Scientist: The site on molybdenum cofactor biosynthesis protein B, from an Actinomycetota bacterium, mixes lysines, glutamates and exposed hydrophobic side chains. How does a small binder cover the greasy parts while accommodating both kinds of charge?

The target is: MTNDLSNIKIQVITVSDRASKGIYEDESGSLLKQLLSEKGGICSEVILIPDKVSKIQKAILKSVKKHDLVITTGGTGINPKDKTPQATKEILEYEIPGISEILRVKSFEKVPTSILSRSLSGVINKTLIINIPGSKGAVKDAVEILSPVIKHAIDQLNSGDHS

The starting 67-residue minibinder is: MTLTPAQRARREKVLGEARAAKSPKEFIDLAIKYFGPDQEDPEIYAEEVDDSLHEEFMQLVREFKAQ

This is the structural model for those sequences.
Amino acid sequence: MTNDLSNIKIQVITVSDRASKGIYEDESGSLLKQLLSEKGGICSEVILIPDKVSKIQKAILKSVKKHDLVITTGGTGINPKDKTPQATKEILEYEIPGISEILRVKSFEKVPTSILSRSLSGVINKTLIINIPGSKGAVKDAVEILSPVIKHAIDQLNSGDHS
Amino acid sequence: MTLTPAQRARREKVLGEARAAKSPKEFIDLAIKYFGPDQEDPEIYAEEVDDSLHEEFMQLVREFKAQ
């Protein structure tokens, strides 16, 4: 199953105050786009935004009409400045808790502080929404762990009339 | 900052429909409708104005959920 994301339209959103201001390169968003593309995903250009609730919500909402998957990296920790989970939760139709739970559990095996992530996952309309942490390790873990199931999830969202 | 007539018309339409929404699904559909499209007209979608409108919209969502 080497091209698990074939034909899946994907938007990567990086949430980072410092990267959005040009202080640092967006290494996690660029890596995420690269790895998803290597699995066969059709990735749009990375959207890079500051860690602000309204900016996060608008970037996600702008993306859902044209994409099957919207995946965010950054802004998911316990620091008071981290806004991604709160922003995401307010606009999700419903959560899929198992996605974020397995990421924390599997990442914990290598990096115990992974359980401090407040990442959420869920659905808006027919689009899958996944938060992941902003580290390169979290990005690699997410792509490897989730690639086998993402296409099935998206097929389910689109097959309401074809069960 | 003072709204242009087009900005005021958009604000009234967006918030008017939000106040009439009766379910969480209706709010999400409106959010996609009004904040999902490509925003090419800077007179209507000036960043500061449209961010403020988005926040007003989300405040109505929060108030609905609190009922």

Colleague: Every structure and outcome here is a model's prediction, untested by experiment.

Scientist: Take I32A/G36E. In the binder's second helix, I32 rests against target K65, while loop residue G36 grazes target L61 and K62.

Colleague: The predicted loss is large, and the model cannot place the binder reliably. Lost hydrophobic bulk or a crowded loop could be responsible.

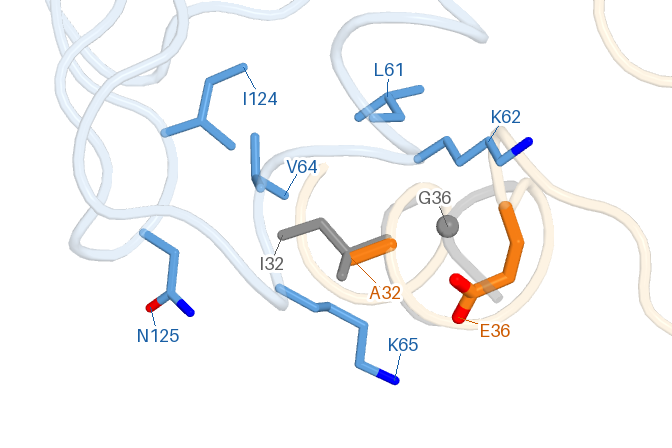
I32A/G36E laid onto the earlier pose near target L61, K62 and K65, with old side chains gray, new ones orange and target residues blue. These views use one predicted model apiece and draw its polar contacts as dashes; the description keeps to bonds found in a majority of the models.

Scientist: What about D51L/M58Q, in the third helix? D51 forms salt bridges with target K55 and K58, and M58 lies against target Q57, E90 and I91.

Colleague: Predicted affinity decreases sharply, with no trustworthy binding arrangement. Removing a charge partner and making a hydrophobic contact polar could each be costly.

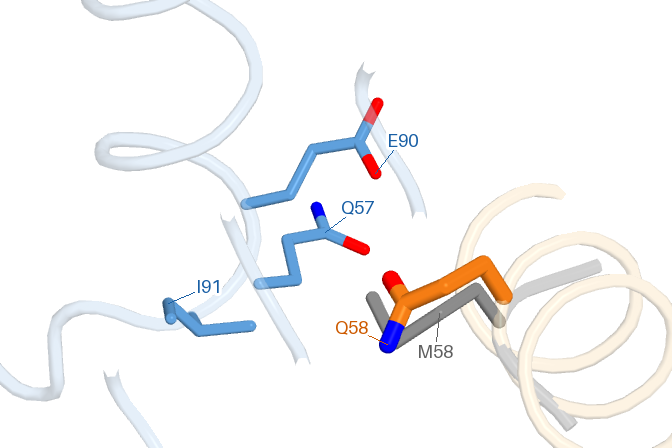
M58Q with target Q57, E90 and I91.

Scientist: And D38H/D50H? Loop residue D38 brushes target K62 and K66, while D50, in the third helix, pairs with target K58.

Colleague: That is a poorer predicted binder. H38 has no stable partner, H50 only skims target K58, and binder H54 stops resting on that lysine. Mostly neutral histidines probably replace acids poorly here.

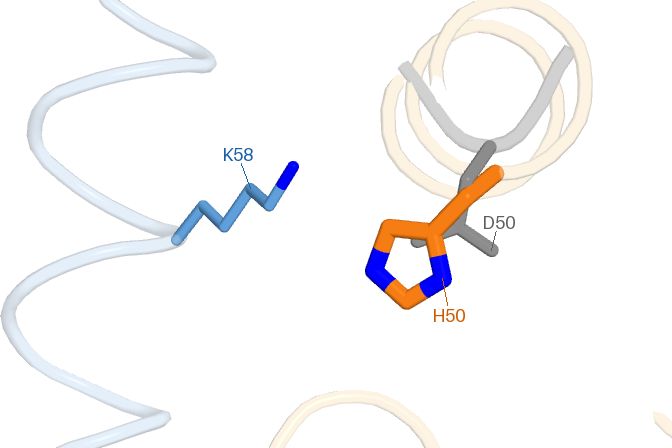
D50H with target K58.

Scientist: P24N changes a proline in the second helix that has no lasting target contact.

Colleague: It is predicted to boost binding, so this design becomes the running best. N24 lightly touches target L92 and E93. A polar side chain or freer backbone may suit this edge, though such faint contacts explain little.

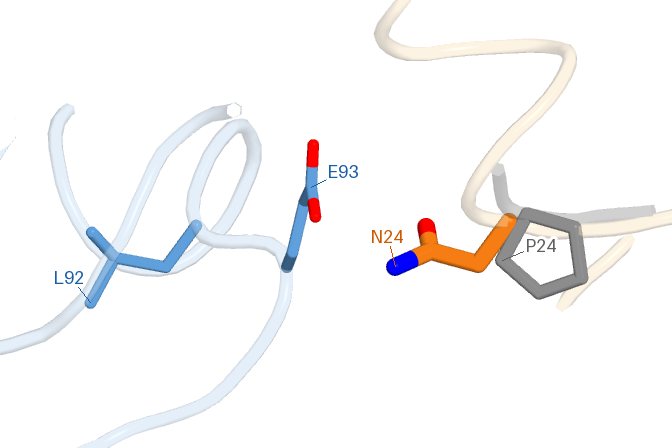
P24N with target L92 and E93.

Scientist: On that background, what does D29Y/A31F do? In the second helix, D29 sits near the like-charged target E93, and A31 meets target L61.

Colleague: By the model, it is far less likely to bind. Y29 finds no partner, and F31 contacts target Q57 and L61. Binder K25 loses target E93, and binder I32 loses a contact with target I124. The added bulk may displace the helix, though either substitution could be responsible.

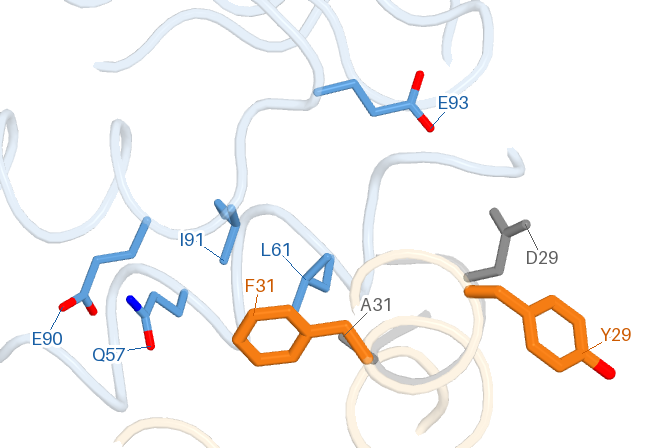
D29Y/A31F with target Q57, L61, E90, I91 and E93.

Scientist: R62E replaces a third-helix arginine that forms a salt bridge with target E90.

Colleague: Predicted affinity falls steeply. E62 still lies against target E90, so attraction presumably turns into repulsion.

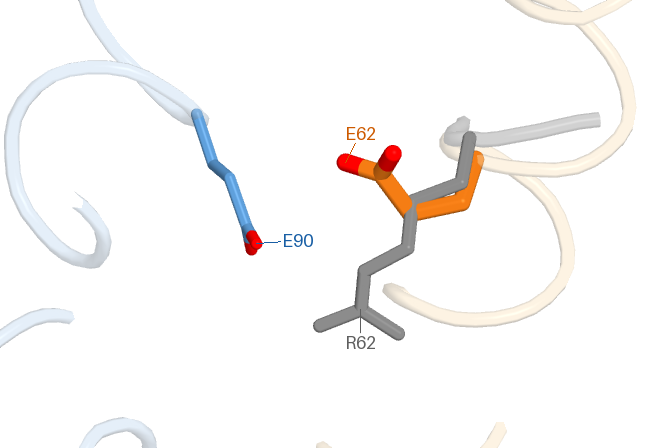
R62E with target E90.

Scientist: How about D38Q/R62Q? In the running best, D38 pairs with target K66, and R62 with target E90.

Colleague: The pair is predicted to diminish binding. Q38 hydrogen-bonds to target K62, and Q62 leans on target E90. Binder K25 gains a hydrogen bond to target N125, while binder I32 leaves target I124. Neutral contacts apparently fail to repay the lost charge pairs.

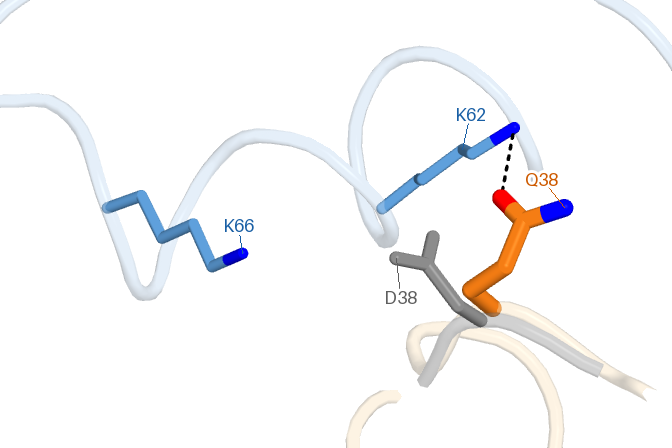
D38Q with target K62 and K66.

Scientist: Consider K25R/H54D. K25, in the second helix, lies along target E93 in a salt bridge. H54, in the third, contacts target S54 and K58 and hydrogen-bonds to target Q57.

Colleague: It is a much poorer predicted binder, and its placement is uncertain. Arginine keeps the charge, so I suspect the loss of the histidine ring, but the effects aren't separated.

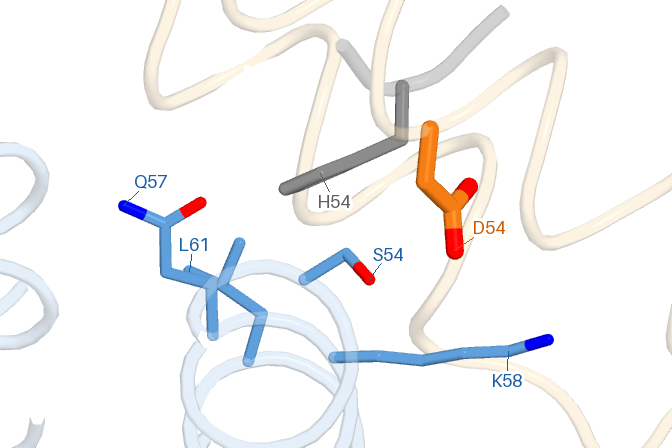
H54D with target S54, Q57, K58 and L61.

Scientist: K25N/D50Q neutralizes the binder's partners for target E93 and K58. What follows?

Colleague: A large predicted loss. N25 only grazes target E93 and N125, and Q50 hardly reaches target K58. Binder I28 and I32 lose target I91 and I124, respectively, so the salt bridges may help seat the hydrophobic contacts.

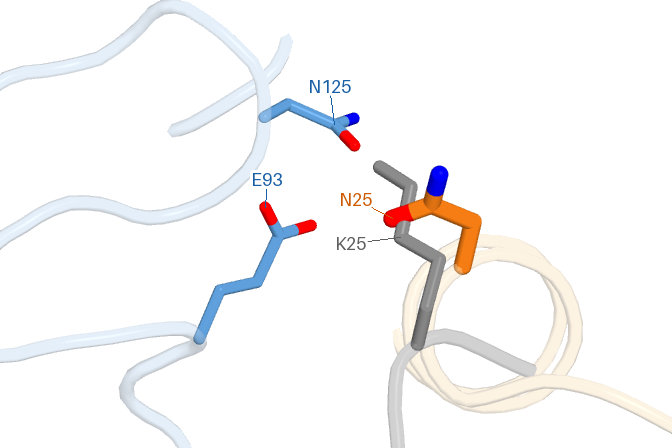
K25N with target E93 and N125.

Scientist: What if R62H puts a ring in place of the arginine paired with target E90?

Colleague: Predicted affinity decreases. H62 touches and hydrogen-bonds to target E90, but probably lacks the full positive charge that suits it.

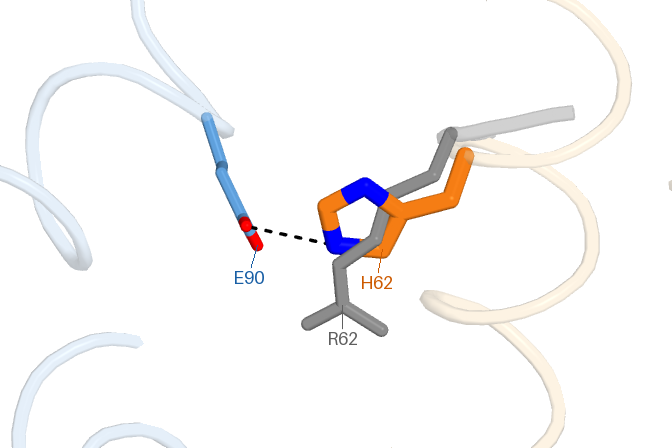
R62H with target E90.

Scientist: And R62N, with a short amide replacing that same salt bridge partner?

Colleague: The model makes it less likely to bind. N62 also hydrogen-bonds to target E90. Neutral replacements seem to cost less than a negative one without matching arginine.

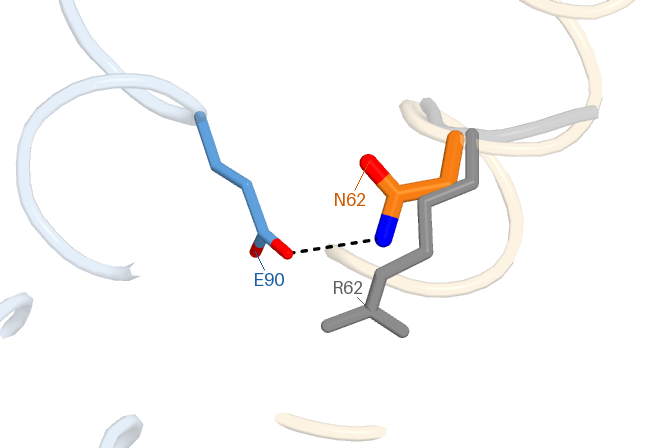
R62N with target E90.

Scientist: K25E reverses the charge of the lysine paired with target E93.

Colleague: That is predicted to diminish binding. E25 keeps no steady target contact, and binder I32 loses target I124. This lone substitution suggests that the lysine's charge pairing matters.

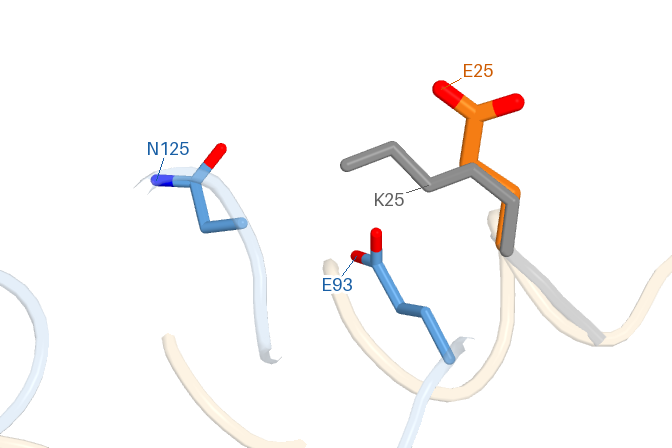
K25E with target E93 and N125.

Scientist: What happens with N24L/A31E? N24 skims target L92 and E93, and A31 sits against target L61.

Colleague: Predicted affinity drops greatly. L24 makes no lasting contact, while E31 remains against target L61. Binder H54 adds contacts with target S54 and Q57, but binder K25 and I28 no longer lie snugly on target E93 and I91, respectively. A larger, charged residue beside leucine may unsettle the helix, though N24L could contribute.

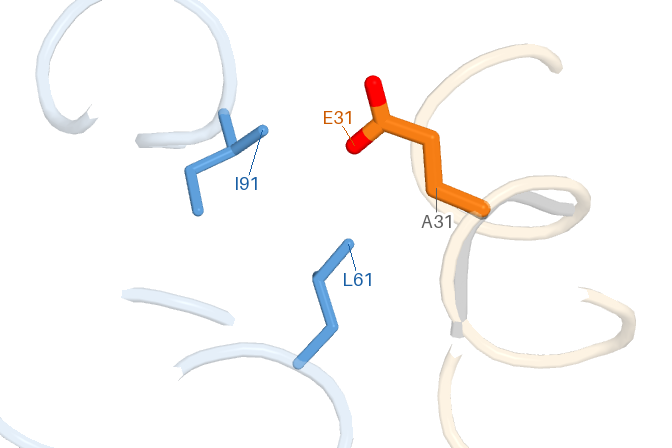
A31E with target L61 and I91.

Scientist: D38V/R62A puts small hydrophobic residues in place of the partners of target K66 and E90.

Colleague: It is far less likely to bind, by the model. Neither new residue holds a target contact, and losing both salt bridges without polar replacements is a plausible cause.

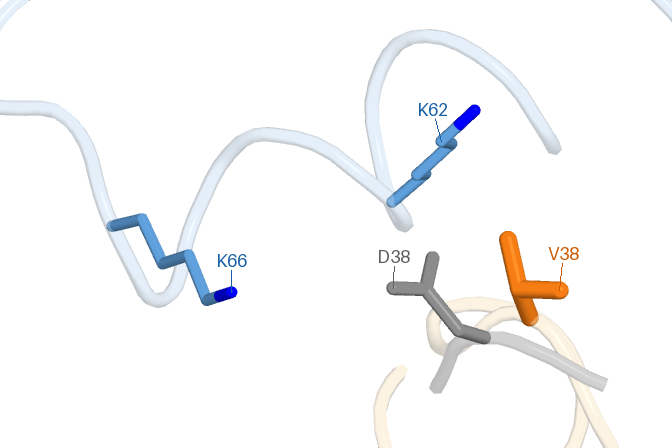
D38V with target K62 and K66.

Scientist: E55R reverses a third-helix charge that only brushes target S54.

Colleague: Predicted binding is essentially unchanged, and the running best stays. R55 has no stable target contact, so this position probably contributes little.

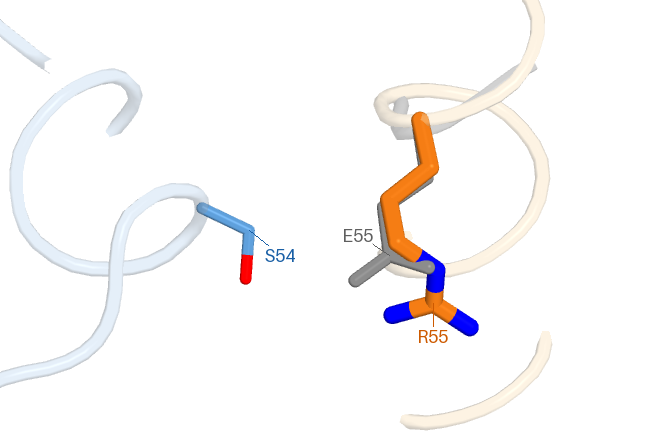
E55R with target S54.

Scientist: How does D38N/E47Y fare? D38 pairs with target K66, and E47, in the third helix, with target K55.

Colleague: It gives a predicted loss. N38 has no partner, while Y47 lies along target K55 and hydrogen-bonds to it. Binder D51 trades its bridge to target K55 for one to K52, adding a hydrogen bond to target S54. These lysines seem to prefer acids, though neither substitution is isolated.

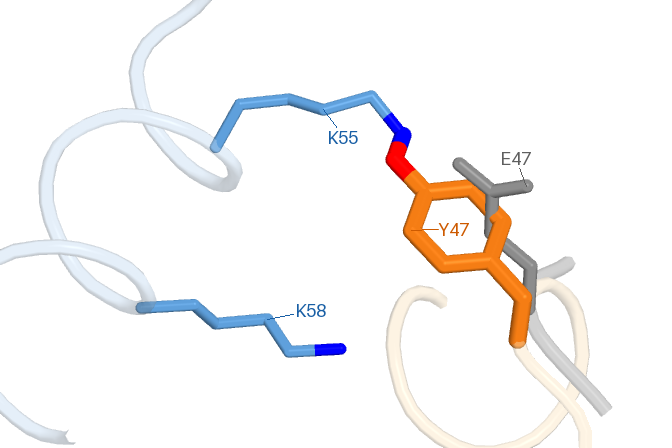
E47Y with target K55 and K58.

Scientist: K65R changes the binder's third-helix lysine that hydrogen-bonds to the backbone of target E90.

Colleague: Predicted affinity holds about level, so it isn't carried forward. R65 keeps that bond and also rests against target E90. Either long, basic donor seems adequate.

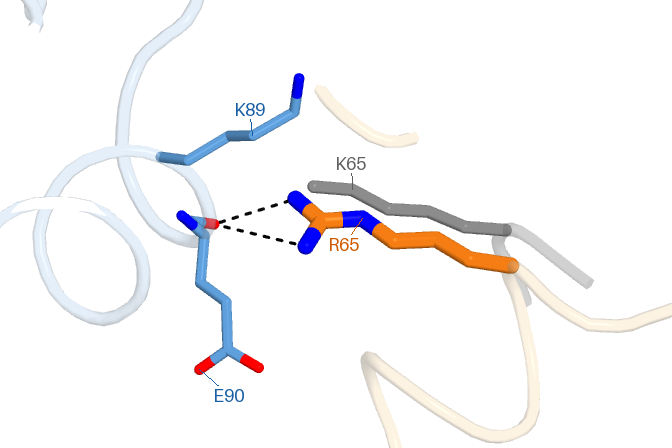
K65R with target K89 and E90.

Scientist: And P37V/I44V? Both are binder loop residues without lasting target contacts.

Colleague: Predicted affinity increases, making this the running best. V37 lightly touches target K62 and K65, while V44 still has no target partner. The loop may settle differently, but the contacts don't explain the gain or assign it to either valine.

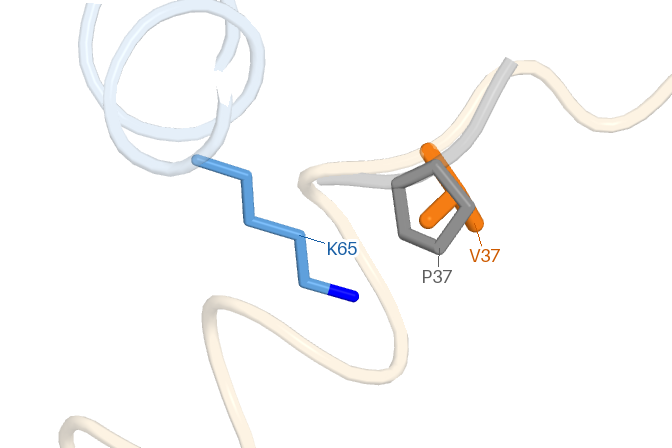
P37V with target K65.

Scientist: On that design, what does D50Q do alone, replacing the acid paired with target K58?

Colleague: It makes a poorer predicted binder. Q50 holds no steady target contact, which suggests that the lysine needs a negative charge here more than a polar group.

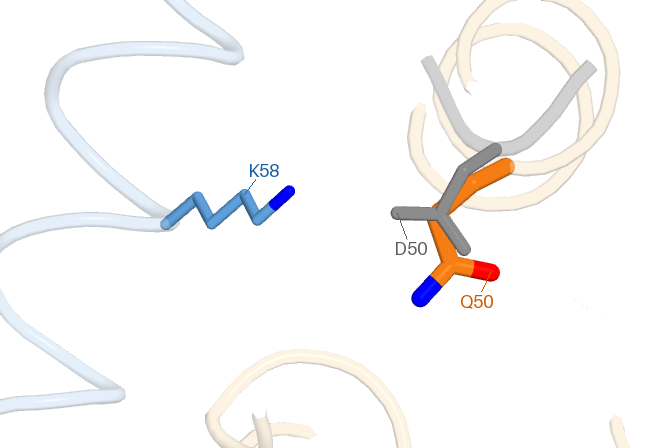
D50Q with target K58.

Scientist: Which design comes out best overall?

Colleague: The one carrying P24N/P37V/I44V, a better predicted binder than the start, with a confidently modelled interface.

Its sequence is: MTLTPAQRARREKVLGEARAAKSNKEFIDLAIKYFGVDQEDPEVYAEEVDDSLHEEFMQLVREFKAQ

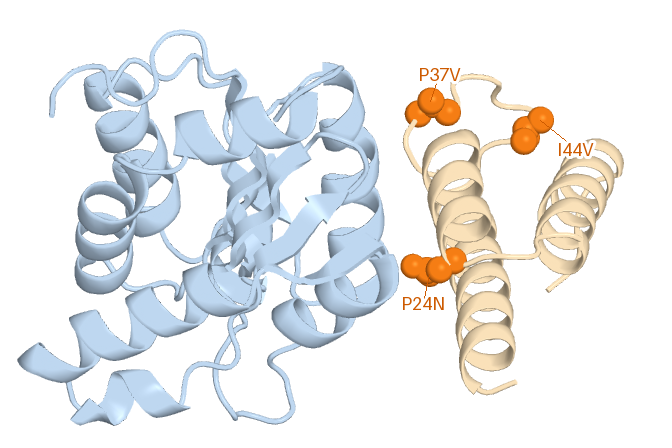
The final complex, with the target pale blue, the binder pale orange and side chains that differ from the start as orange spheres.

Scientist: So what does this target want from a binder?

Colleague: The predictions favor a hydrophobic center flanked by matched charges. Binder I28 and M58 cover target I91, A31 meets target L61, and I32 lies against target V64 and K65. Binder H54 fits among target S54, Q57 and K58. The case for keeping these, including a small residue at 31, rests on contacts and paired substitutions.

Single substitutions argue more directly for binder K25 facing target E93, R62 facing target E90, and D50 facing target K58. The modelled interface also uses acids at binder 47 and 51 for target K55 and K58, and at 38 for target K62. Lysine or arginine serves at binder 65, and position 55 tolerates a charge reversal. At the edges, the predictions favor binder N24 and the V37/V44 pair. They argue against neutralizing or reversing the paired charges, even where a hydrogen bond takes the place of a salt bridge.